A nanobody against a DksA/TraR-type zinc finger protein

The surface covered by this nanobody was a short loop and part of a nearby helix on a DksA/TraR C4-type zinc finger domain-containing protein from Rhodospirillales. The loop offered hydrophobic side chains and exposed backbone, with an acidic residue at either end.

Target sequence: MVKQKKFEIHRKKLQCLKQQLLSDSKSTYLTRKPVELDQTTVGRLSRIDALQVQAMQVETERRRKIGLQRIAGALKRLAEETFGDCLICGEKIEVRRLNHDPTVTSCITCARESR

Starting nanobody sequence: QVQLQESGGGLVAAGGSLRLSCAASGNISSIITMGWYRQAPGKERELVASITRLGRTNYADSVKGRFTISRDNAKNTVYLAMASLKPEDTAVYYCAAAARPRLFAFLLARESVDYWGQGTQVTVSS

Structure prediction before any mutation:
């Protein structure tokens, strides 16, 4: 009962973000495949633009995969009842930090010292 | 650099008590977690107990209820009070410290230990 109420907002946010990232990854899959460029086109600029668009899409998917890994870690910590504990020093992470990004793993002090 | 100096080891009869001390010196402000490992003959070094800067403790299952770790921040010293000692507690006890902001430093996992003491022998006679 009590543990269900604690962090329930963060659990719901993590689940929502997870589903959003999974949906976005599926919809962009085909555009991330290598672009076949027709060398007979007058297309130095066109070819460059296509490669630049592909590079941005590949980078977007990389960031999406990292986000999913961080969400999975946060959900695991919720299941293990260690969510909200700094993984470096063991102190409580500020609620404001968790509200902003529920995937954070360190308190503000340890995050500053790691920079 | 952090230096760790253990004291308080010795010979004690089964059922007896002993108190280990570990004094830290040098760059002590960097210390995140301190604690004790032990190594019995023919065995690997194992975590016994750890304590964070603010007093959060962790214990190996084999010593829970018998050992107590504590910290005197003014003296930069960590203590291990050992009670109800058994022959299987016989080992070299090492003070250990994590002093870099690594993942899981608060648990004093083997990989997070940056500094070791020289060790002090504890022998529990039957």
């Amino acid at each position: 009962m009590v543990k269900q109420k604690k962090f329930e907002i963060h659990r719901k946010k993590l689940q929502c973000l997870k589903q959003q990232l999974l949906s976005d990854s599926k919809s962009t899959y085909l555009t991330r495949k290598p672009v076949e460029l027709d060398q007979t086109t007058v297309g130095r600029l066109s070819r460059i633009d296509a490669l630049q668009v592909q590079a941005m899409q590949v980078e977007t998917e990389r960031r999406r995969k990292i986000g999913l890994q961080r969400i999975a870690g946060a959900l695991k910590r919720l299941a293990e009842e260690t969510f909200g504990d700094c993984l470096i020093c063991g102190e409580k992470i500020e609620v404001r930090r968790l509200n902003h990004d529920p995937t954070v793993t360190s308190c503000i002090t340890c995050a500053r010292e790691s920079r | 650099q952090v230096q760790l100096q253990e004291s308080g080891g010795g010979l004690v009869a089964a059922g007896g008590s002993l108190r280990l001390s570990c004094a830290a010196s040098g760059n002590i402000s960097s210390i995140i977690t301190m604690g004790w490992y032990r190594q019995a003959p023919g065995k690997e070094r194992e975590l016994v107990a750890s304590i964070t800067r603010l007093g959060r403790t962790n214990y190996a299952d084999s010593v829970k209820g018998r050992f107590t770790i504590s910290r005197d921040n003014a003296k930069n010293t960590v203590y291990l009070a050992m009670a109800s000692l058994k022959p299987e507690d016989t080992a070299v006890y090492y003070c250990a410290a994590a002093a870099r902001p690594r993942l899981f430093a608060f648990l004093l996992a083997r990989e997070s230990v940056d500094y070791w003491g020289q060790g002090t022998q504890v022998t529990v006679s039957s």

All structures and changes in binding described here were computed, not measured. Residues are numbered sequentially along each chain, without an antibody numbering scheme.

In the starting model, Ile32 of the nanobody's first binding loop, CDR1, rested on target Cys89. In CDR2, Leu54 and Arg56 reached the acidic ends of the target loop. In CDR3, residues 103 to 106 lay along its hydrophobic middle, while Pro101 touched both loop and helix. Each candidate was compared with the reference, meaning the best design so far, initially the starting nanobody.

The first candidate changed phenylalanine 106 to valine, and predicted binding was weaker. Phe106 had covered target Leu87, Ile88, Cys89 and Gly90 and made a backbone hydrogen bond to Ile88. The mutant could not be placed reliably on the target, perhaps because valine was too short to span that stretch.

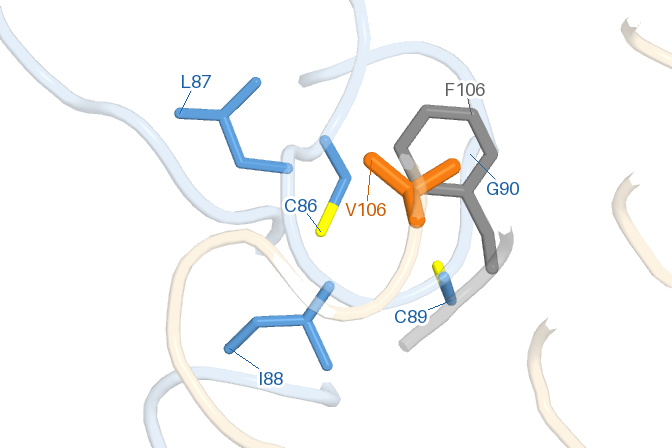
Phenylalanine 106 to valine, with the old side chain in gray, the new one in orange and target Cys86 through Gly90 in blue. Throughout, dashed lines are the polar contacts of just the one model drawn; a bond that most other predictions lack is treated as absent in the text.

Threonine 52 to valine, combined with alanine 105 to valine, underperformed in silico. Thr52 had only grazed target Cys89 and Glu91, while Ala105 sat against target Ile88. Both mutations added hydrophobic surface, but no dependable model of the complex emerged, and this pair alone could not show which was responsible.

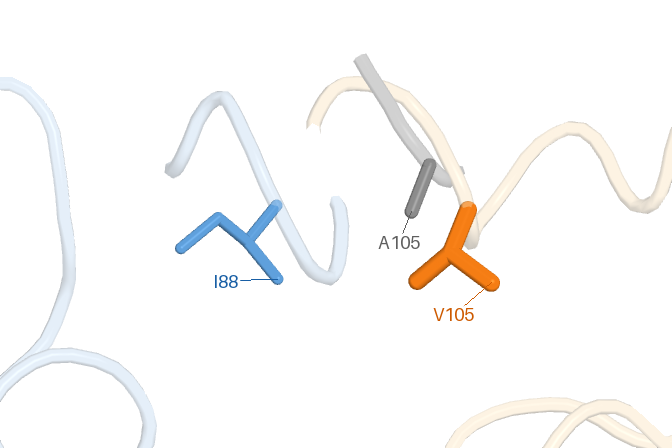
Alanine 105 to valine beside target Ile88.

With alanine 105 to valine alone, computed binding went down, so this mutation needed no partner to do harm. The new contacts were again uncertain. Valine branches close to the backbone and may have crowded the spot where alanine's methyl group met target Ile88.

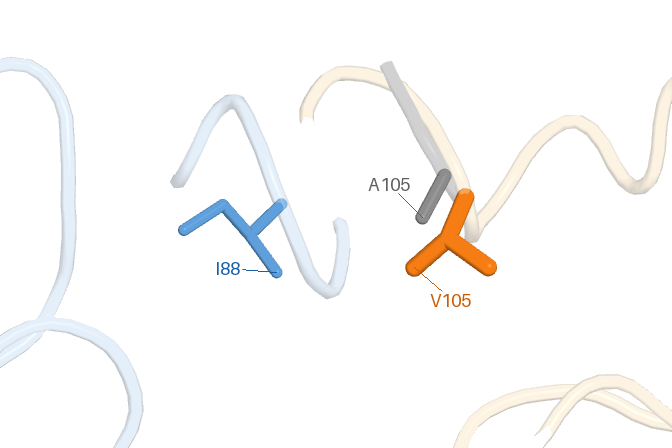
The single mutation alanine 105 to valine, with target Ile88.

Isoleucine 32 to valine with leucine 103 to phenylalanine was predicted to destabilize the complex. The original side chains had leaned on target Cys89 and Leu87, respectively. One mutation removed a carbon and the other added a rigid ring, but without a trustworthy bound structure, the contacts could not explain the loss.

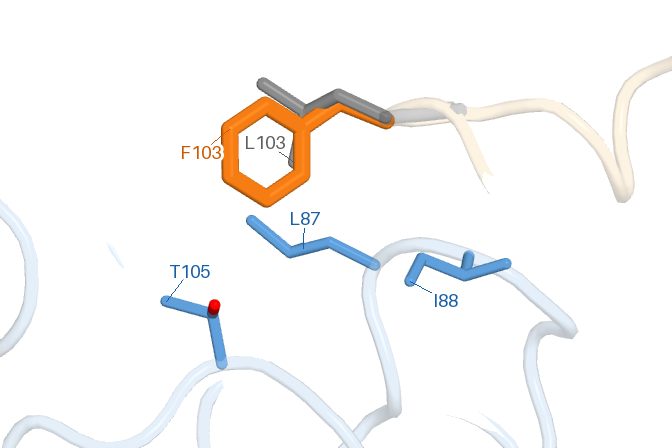
Leucine 103 to phenylalanine near target Leu87, Ile88 and Thr105.

For arginine 56 to lysine with phenylalanine 104 to methionine, the predicted effect was negative. Arg56 had formed a salt bridge with target Asp85 and a hydrogen bond to the backbone of target Gly90, while Phe104 paired backbones with target Leu87. The candidate's placement was unresolved. Lysine keeps the charge but may not reach both partners as arginine's forked tip can, although methionine could also have been at fault.

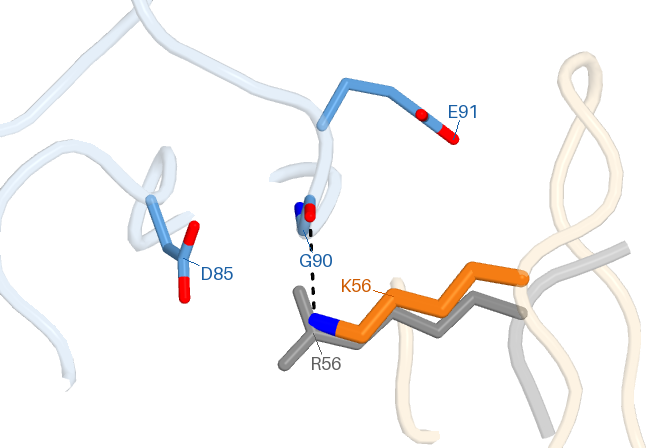
Arginine 56 to lysine among target Asp85, Gly90 and Glu91.

Leucine 54 to serine with phenylalanine 104 to tyrosine outperformed the reference in silico, and both mutations were carried forward. Where Leu54 had simply rested against target Glu91, serine formed a hydrogen bond, a natural role for a hydroxyl beside a carboxylate. Tyr104 retained the backbone bond to target Leu87. The serine bond offered a plausible explanation, but neither mutation was tested alone.

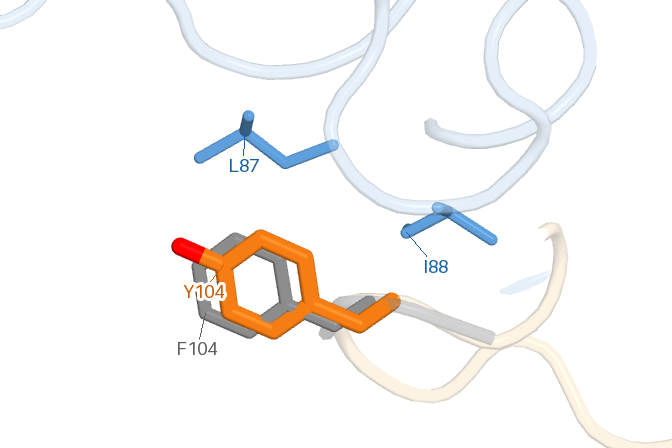
Phenylalanine 104 to tyrosine alongside target Leu87 and Ile88.

Threonine 52 to isoleucine made predicted binding stronger and became part of the reference. Threonine's glancing contact gave way to packing against target Gly90 and Glu91. Nanobody Arg53 and Ser54 also gained backbone hydrogen bonds to Glu91, although Pro101 lost a contact with target Ser114. The larger hydrophobic side chain probably filled a gap and helped seat CDR2 against the target loop.

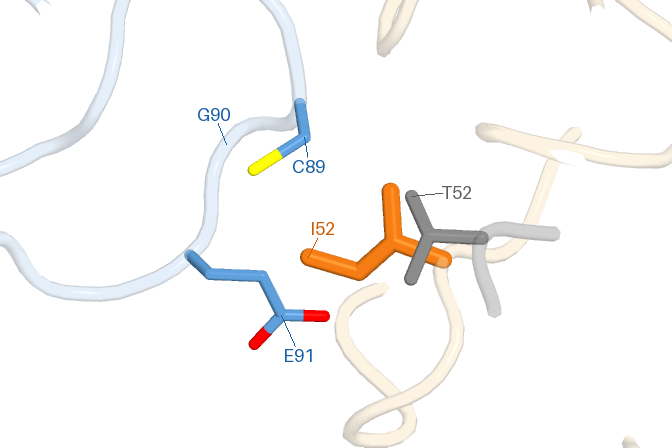
Threonine 52 to isoleucine with target Cys89, Gly90 and Glu91.

Leucine 103 to methionine left computed binding essentially unchanged, so the reference kept leucine. Both side chains lay against target Leu87, suggesting that either flexible, similarly sized hydrophobic residue could serve there.

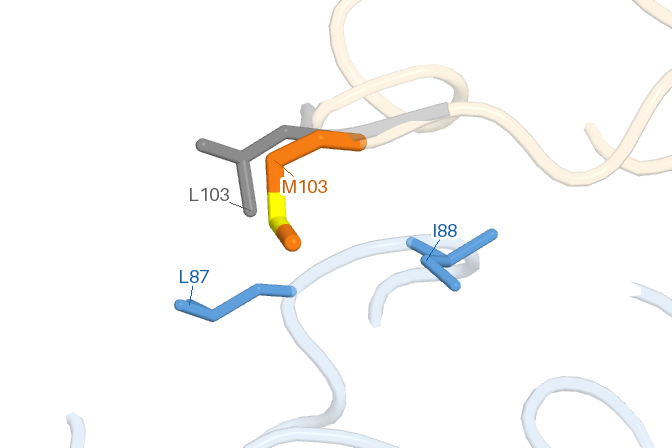
Leucine 103 to methionine next to target Leu87 and Ile88.

After tyrosine 104 to valine, predicted binding was much weaker, and no convincing bound arrangement was found. Tyr104 had bonded to target Leu87 through backbone atoms, which valine also has, so that contact alone did not explain the drop. Side chains influence backbone shape, however, and replacing the ring with a short branched group may have distorted CDR3.

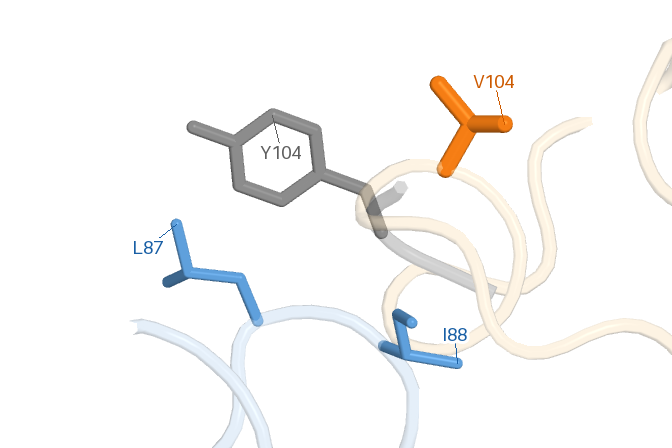
Tyrosine 104 to valine, overlaid on the reference pose, with target Leu87 and Ile88.

A candidate combining isoleucine 52 to alanine with alanine 105 to valine underperformed badly in silico. In the reference, Ile52 covered target Gly90 and Glu91, and Ala105 both touched target Ile88 and shared a backbone hydrogen bond with it. The new contacts could not be established. Trimming position 52 probably opened a gap, adding to the cost already seen for valine at 105.

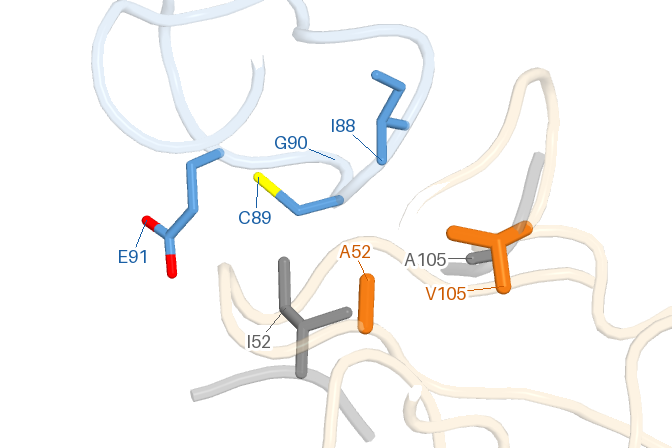
Isoleucine 52 to alanine and alanine 105 to valine, with target Ile88 through Glu91.

Proline 101 to tyrosine with alanine 109 to proline was predicted to stabilize the complex, and this candidate became the reference. Pro101 had by then rested only on target Glu113, whereas tyrosine reached target Ile88, Cys110, Glu113 and Ser114, bridging loop and helix. That broader packing may explain the gain. Nanobody position 109 made no lasting target contact before or after, but proline could have contributed by stiffening CDR3.

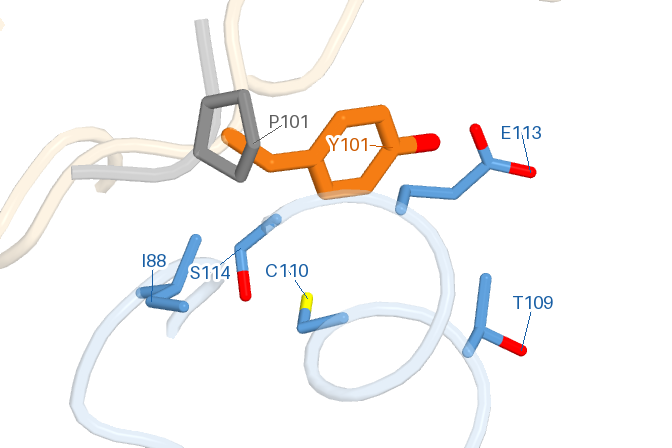
Proline 101 to tyrosine among target Ile88, Thr109, Cys110, Glu113 and Ser114.

Tyrosine 101 to histidine with tyrosine 104 to phenylalanine sent computed binding down. The smaller, more polar histidine merely brushed target Ile88 and Ser114. Phe104 kept the backbone bond to target Leu87 and added packing there. Elsewhere, nanobody Ile32 gained contact with target Ile88, and nanobody Arg100 with target Thr109 and Cys110. These additions may have failed to compensate for the packing lost at 101, though the two mutations were not separated.

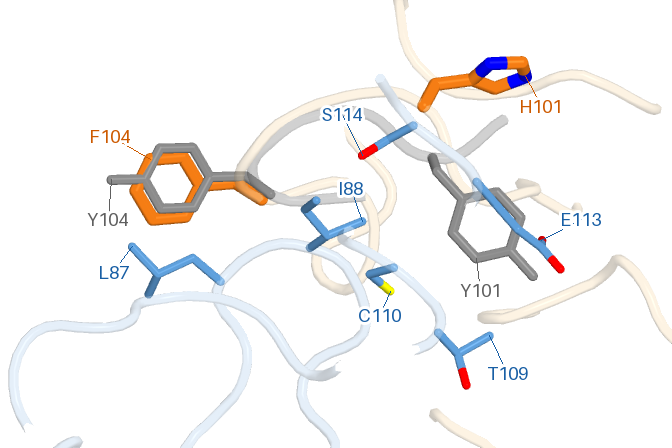
Tyrosine 101 to histidine and tyrosine 104 to phenylalanine, with target Leu87, Ile88, Thr109, Cys110, Glu113 and Ser114.

Isoleucine 32 to valine with tyrosine 104 to asparagine had a negative predicted effect. Val32 still met target Cys89, and Asn104 still paired backbones with target Leu87, so the contacts gave no clear reason. Smaller side chains may have supported the binding loops less well.

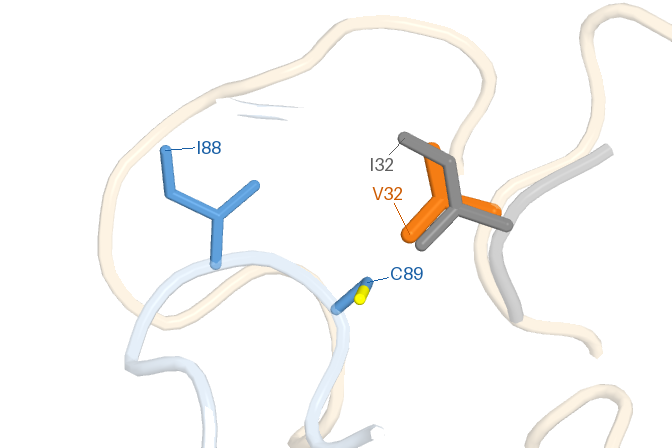
Isoleucine 32 to valine near target Ile88 and Cys89.

With serine 54 to lysine and arginine 56 to tyrosine, computed binding fell sharply. Lys54 touched target Glu91 but, despite its opposite charge, formed no salt bridge and kept neither of serine's hydrogen bonds. Nanobody Arg53 also lost its backbone bond to Glu91. Tyr56 had no persistent partner, giving up arginine's links to target Asp85 and Gly90. The loss of this polar network was the likely cause.

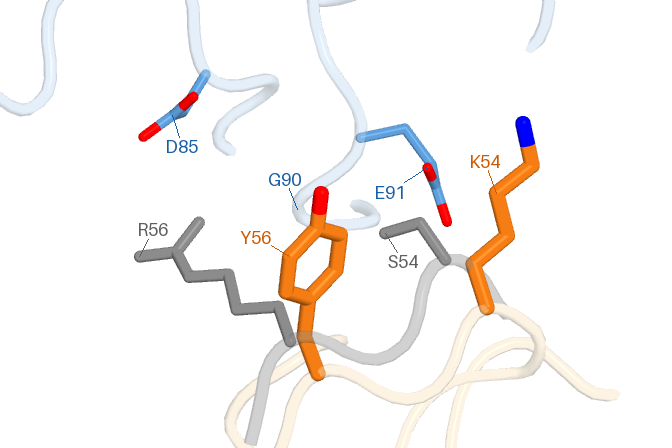
Serine 54 to lysine and arginine 56 to tyrosine, with target Asp85, Gly90 and Glu91.

Arginine 56 to aspartate with arginine 102 to aspartate was predicted to destabilize the complex severely, and no reliable binding geometry remained. Arg56 had paired with target Asp85, which an aspartate would be expected to repel. Arg102 had only skimmed target Ile88, but reversing its charge near an acidic surface could also have mattered.

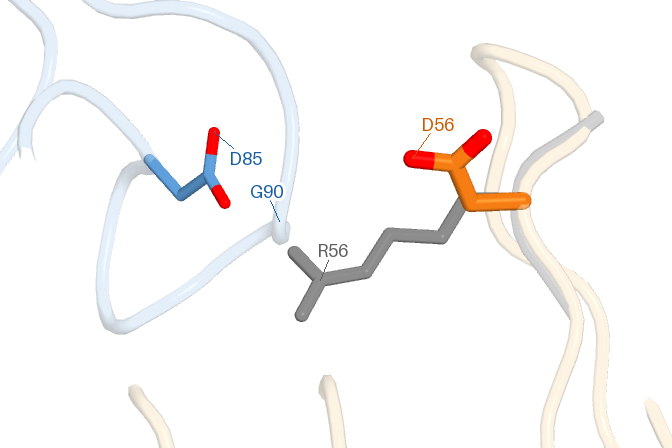
Arginine 56 to aspartate, superimposed on the reference pose, with target Asp85 and Gly90.

Tyrosine 101 to isoleucine with phenylalanine 106 to leucine gave far weaker predicted binding. The two rings had together covered the target's Leu87 to Gly90 stretch and part of its helix. The replacements could not be positioned with confidence. Since both were hydrophobic, the result suggested that size or flat aromatic shape mattered at one or both positions.

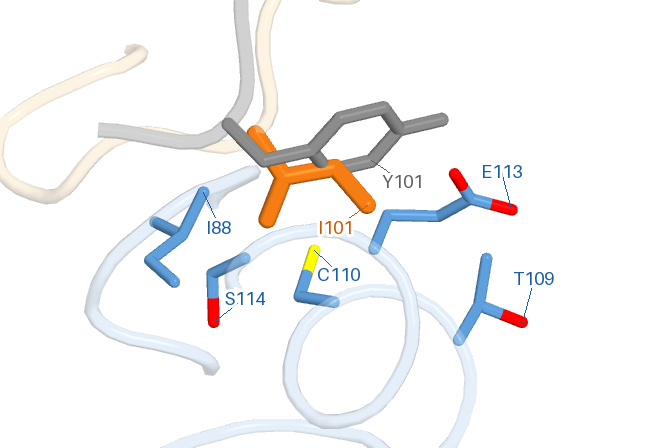
Tyrosine 101 to isoleucine, overlaid on the reference pose, with target Ile88, Thr109, Cys110, Glu113 and Ser114.

Serine 54 to tyrosine underperformed in silico. The ring lay against target Glu91, but both of serine's hydrogen bonds to that residue disappeared, as did the backbone bond from nanobody Arg53. Leucine, lysine and tyrosine had all touched Glu91 without hydrogen bonding to it, suggesting that this position suited a small residue with a donor close to the backbone.

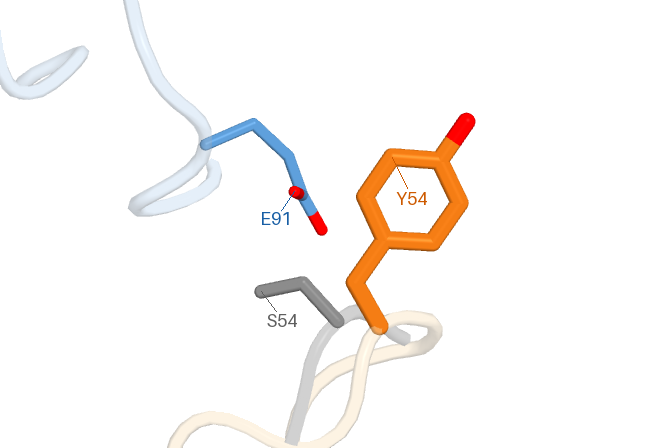
Serine 54 to tyrosine beside target Glu91.

The best design overall carried threonine 52 to isoleucine, leucine 54 to serine, proline 101 to tyrosine, phenylalanine 104 to tyrosine and alanine 109 to proline. Its predicted binding was much stronger than that of the starting nanobody, and its interface was modelled with moderate confidence.

Final nanobody sequence: QVQLQESGGGLVAAGGSLRLSCAASGNISSIITMGWYRQAPGKERELVASIIRSGRTNYADSVKGRFTISRDNAKNTVYLAMASLKPEDTAVYYCAAAARYRLYAFLLPRESVDYWGQGTQVTVSS

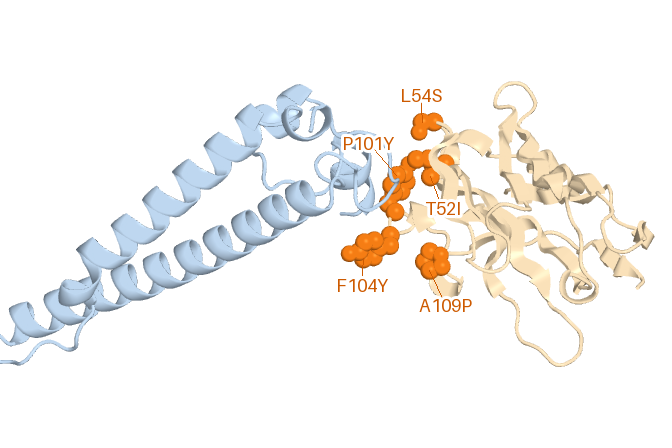
The whole final complex, with the target in pale blue, the nanobody in pale orange and side chains that differ from the start as orange spheres.

Against this target, the predictions favored a binder that paired with the loop's backbone, covered its hydrophobic middle and gave its acidic ends polar partners. In CDR2, that meant hydrophobic Ile52 over target Gly90 and Glu91, small polar Ser54 bonding to Glu91, and Arg56 linking target Asp85 and Gly90. In CDR3, it meant aromatic Tyr101 between loop and helix, Phe106 across the loop, leucine or methionine at 103, an aromatic residue at 104 and small Ala105, with positions 104 to 106 supplying backbone bonds to target Leu87 and Ile88. Ile32 in CDR1 completed the patch at target Cys89.

The clearest things to avoid, each predicted to weaken binding on its own, were valine at nanobody positions 104, 105 or 106 and tyrosine at 54. Paired mutations argued less directly against replacing Arg56, introducing acidic residues at 56 and 102, or shrinking the side chains at 32 and 101.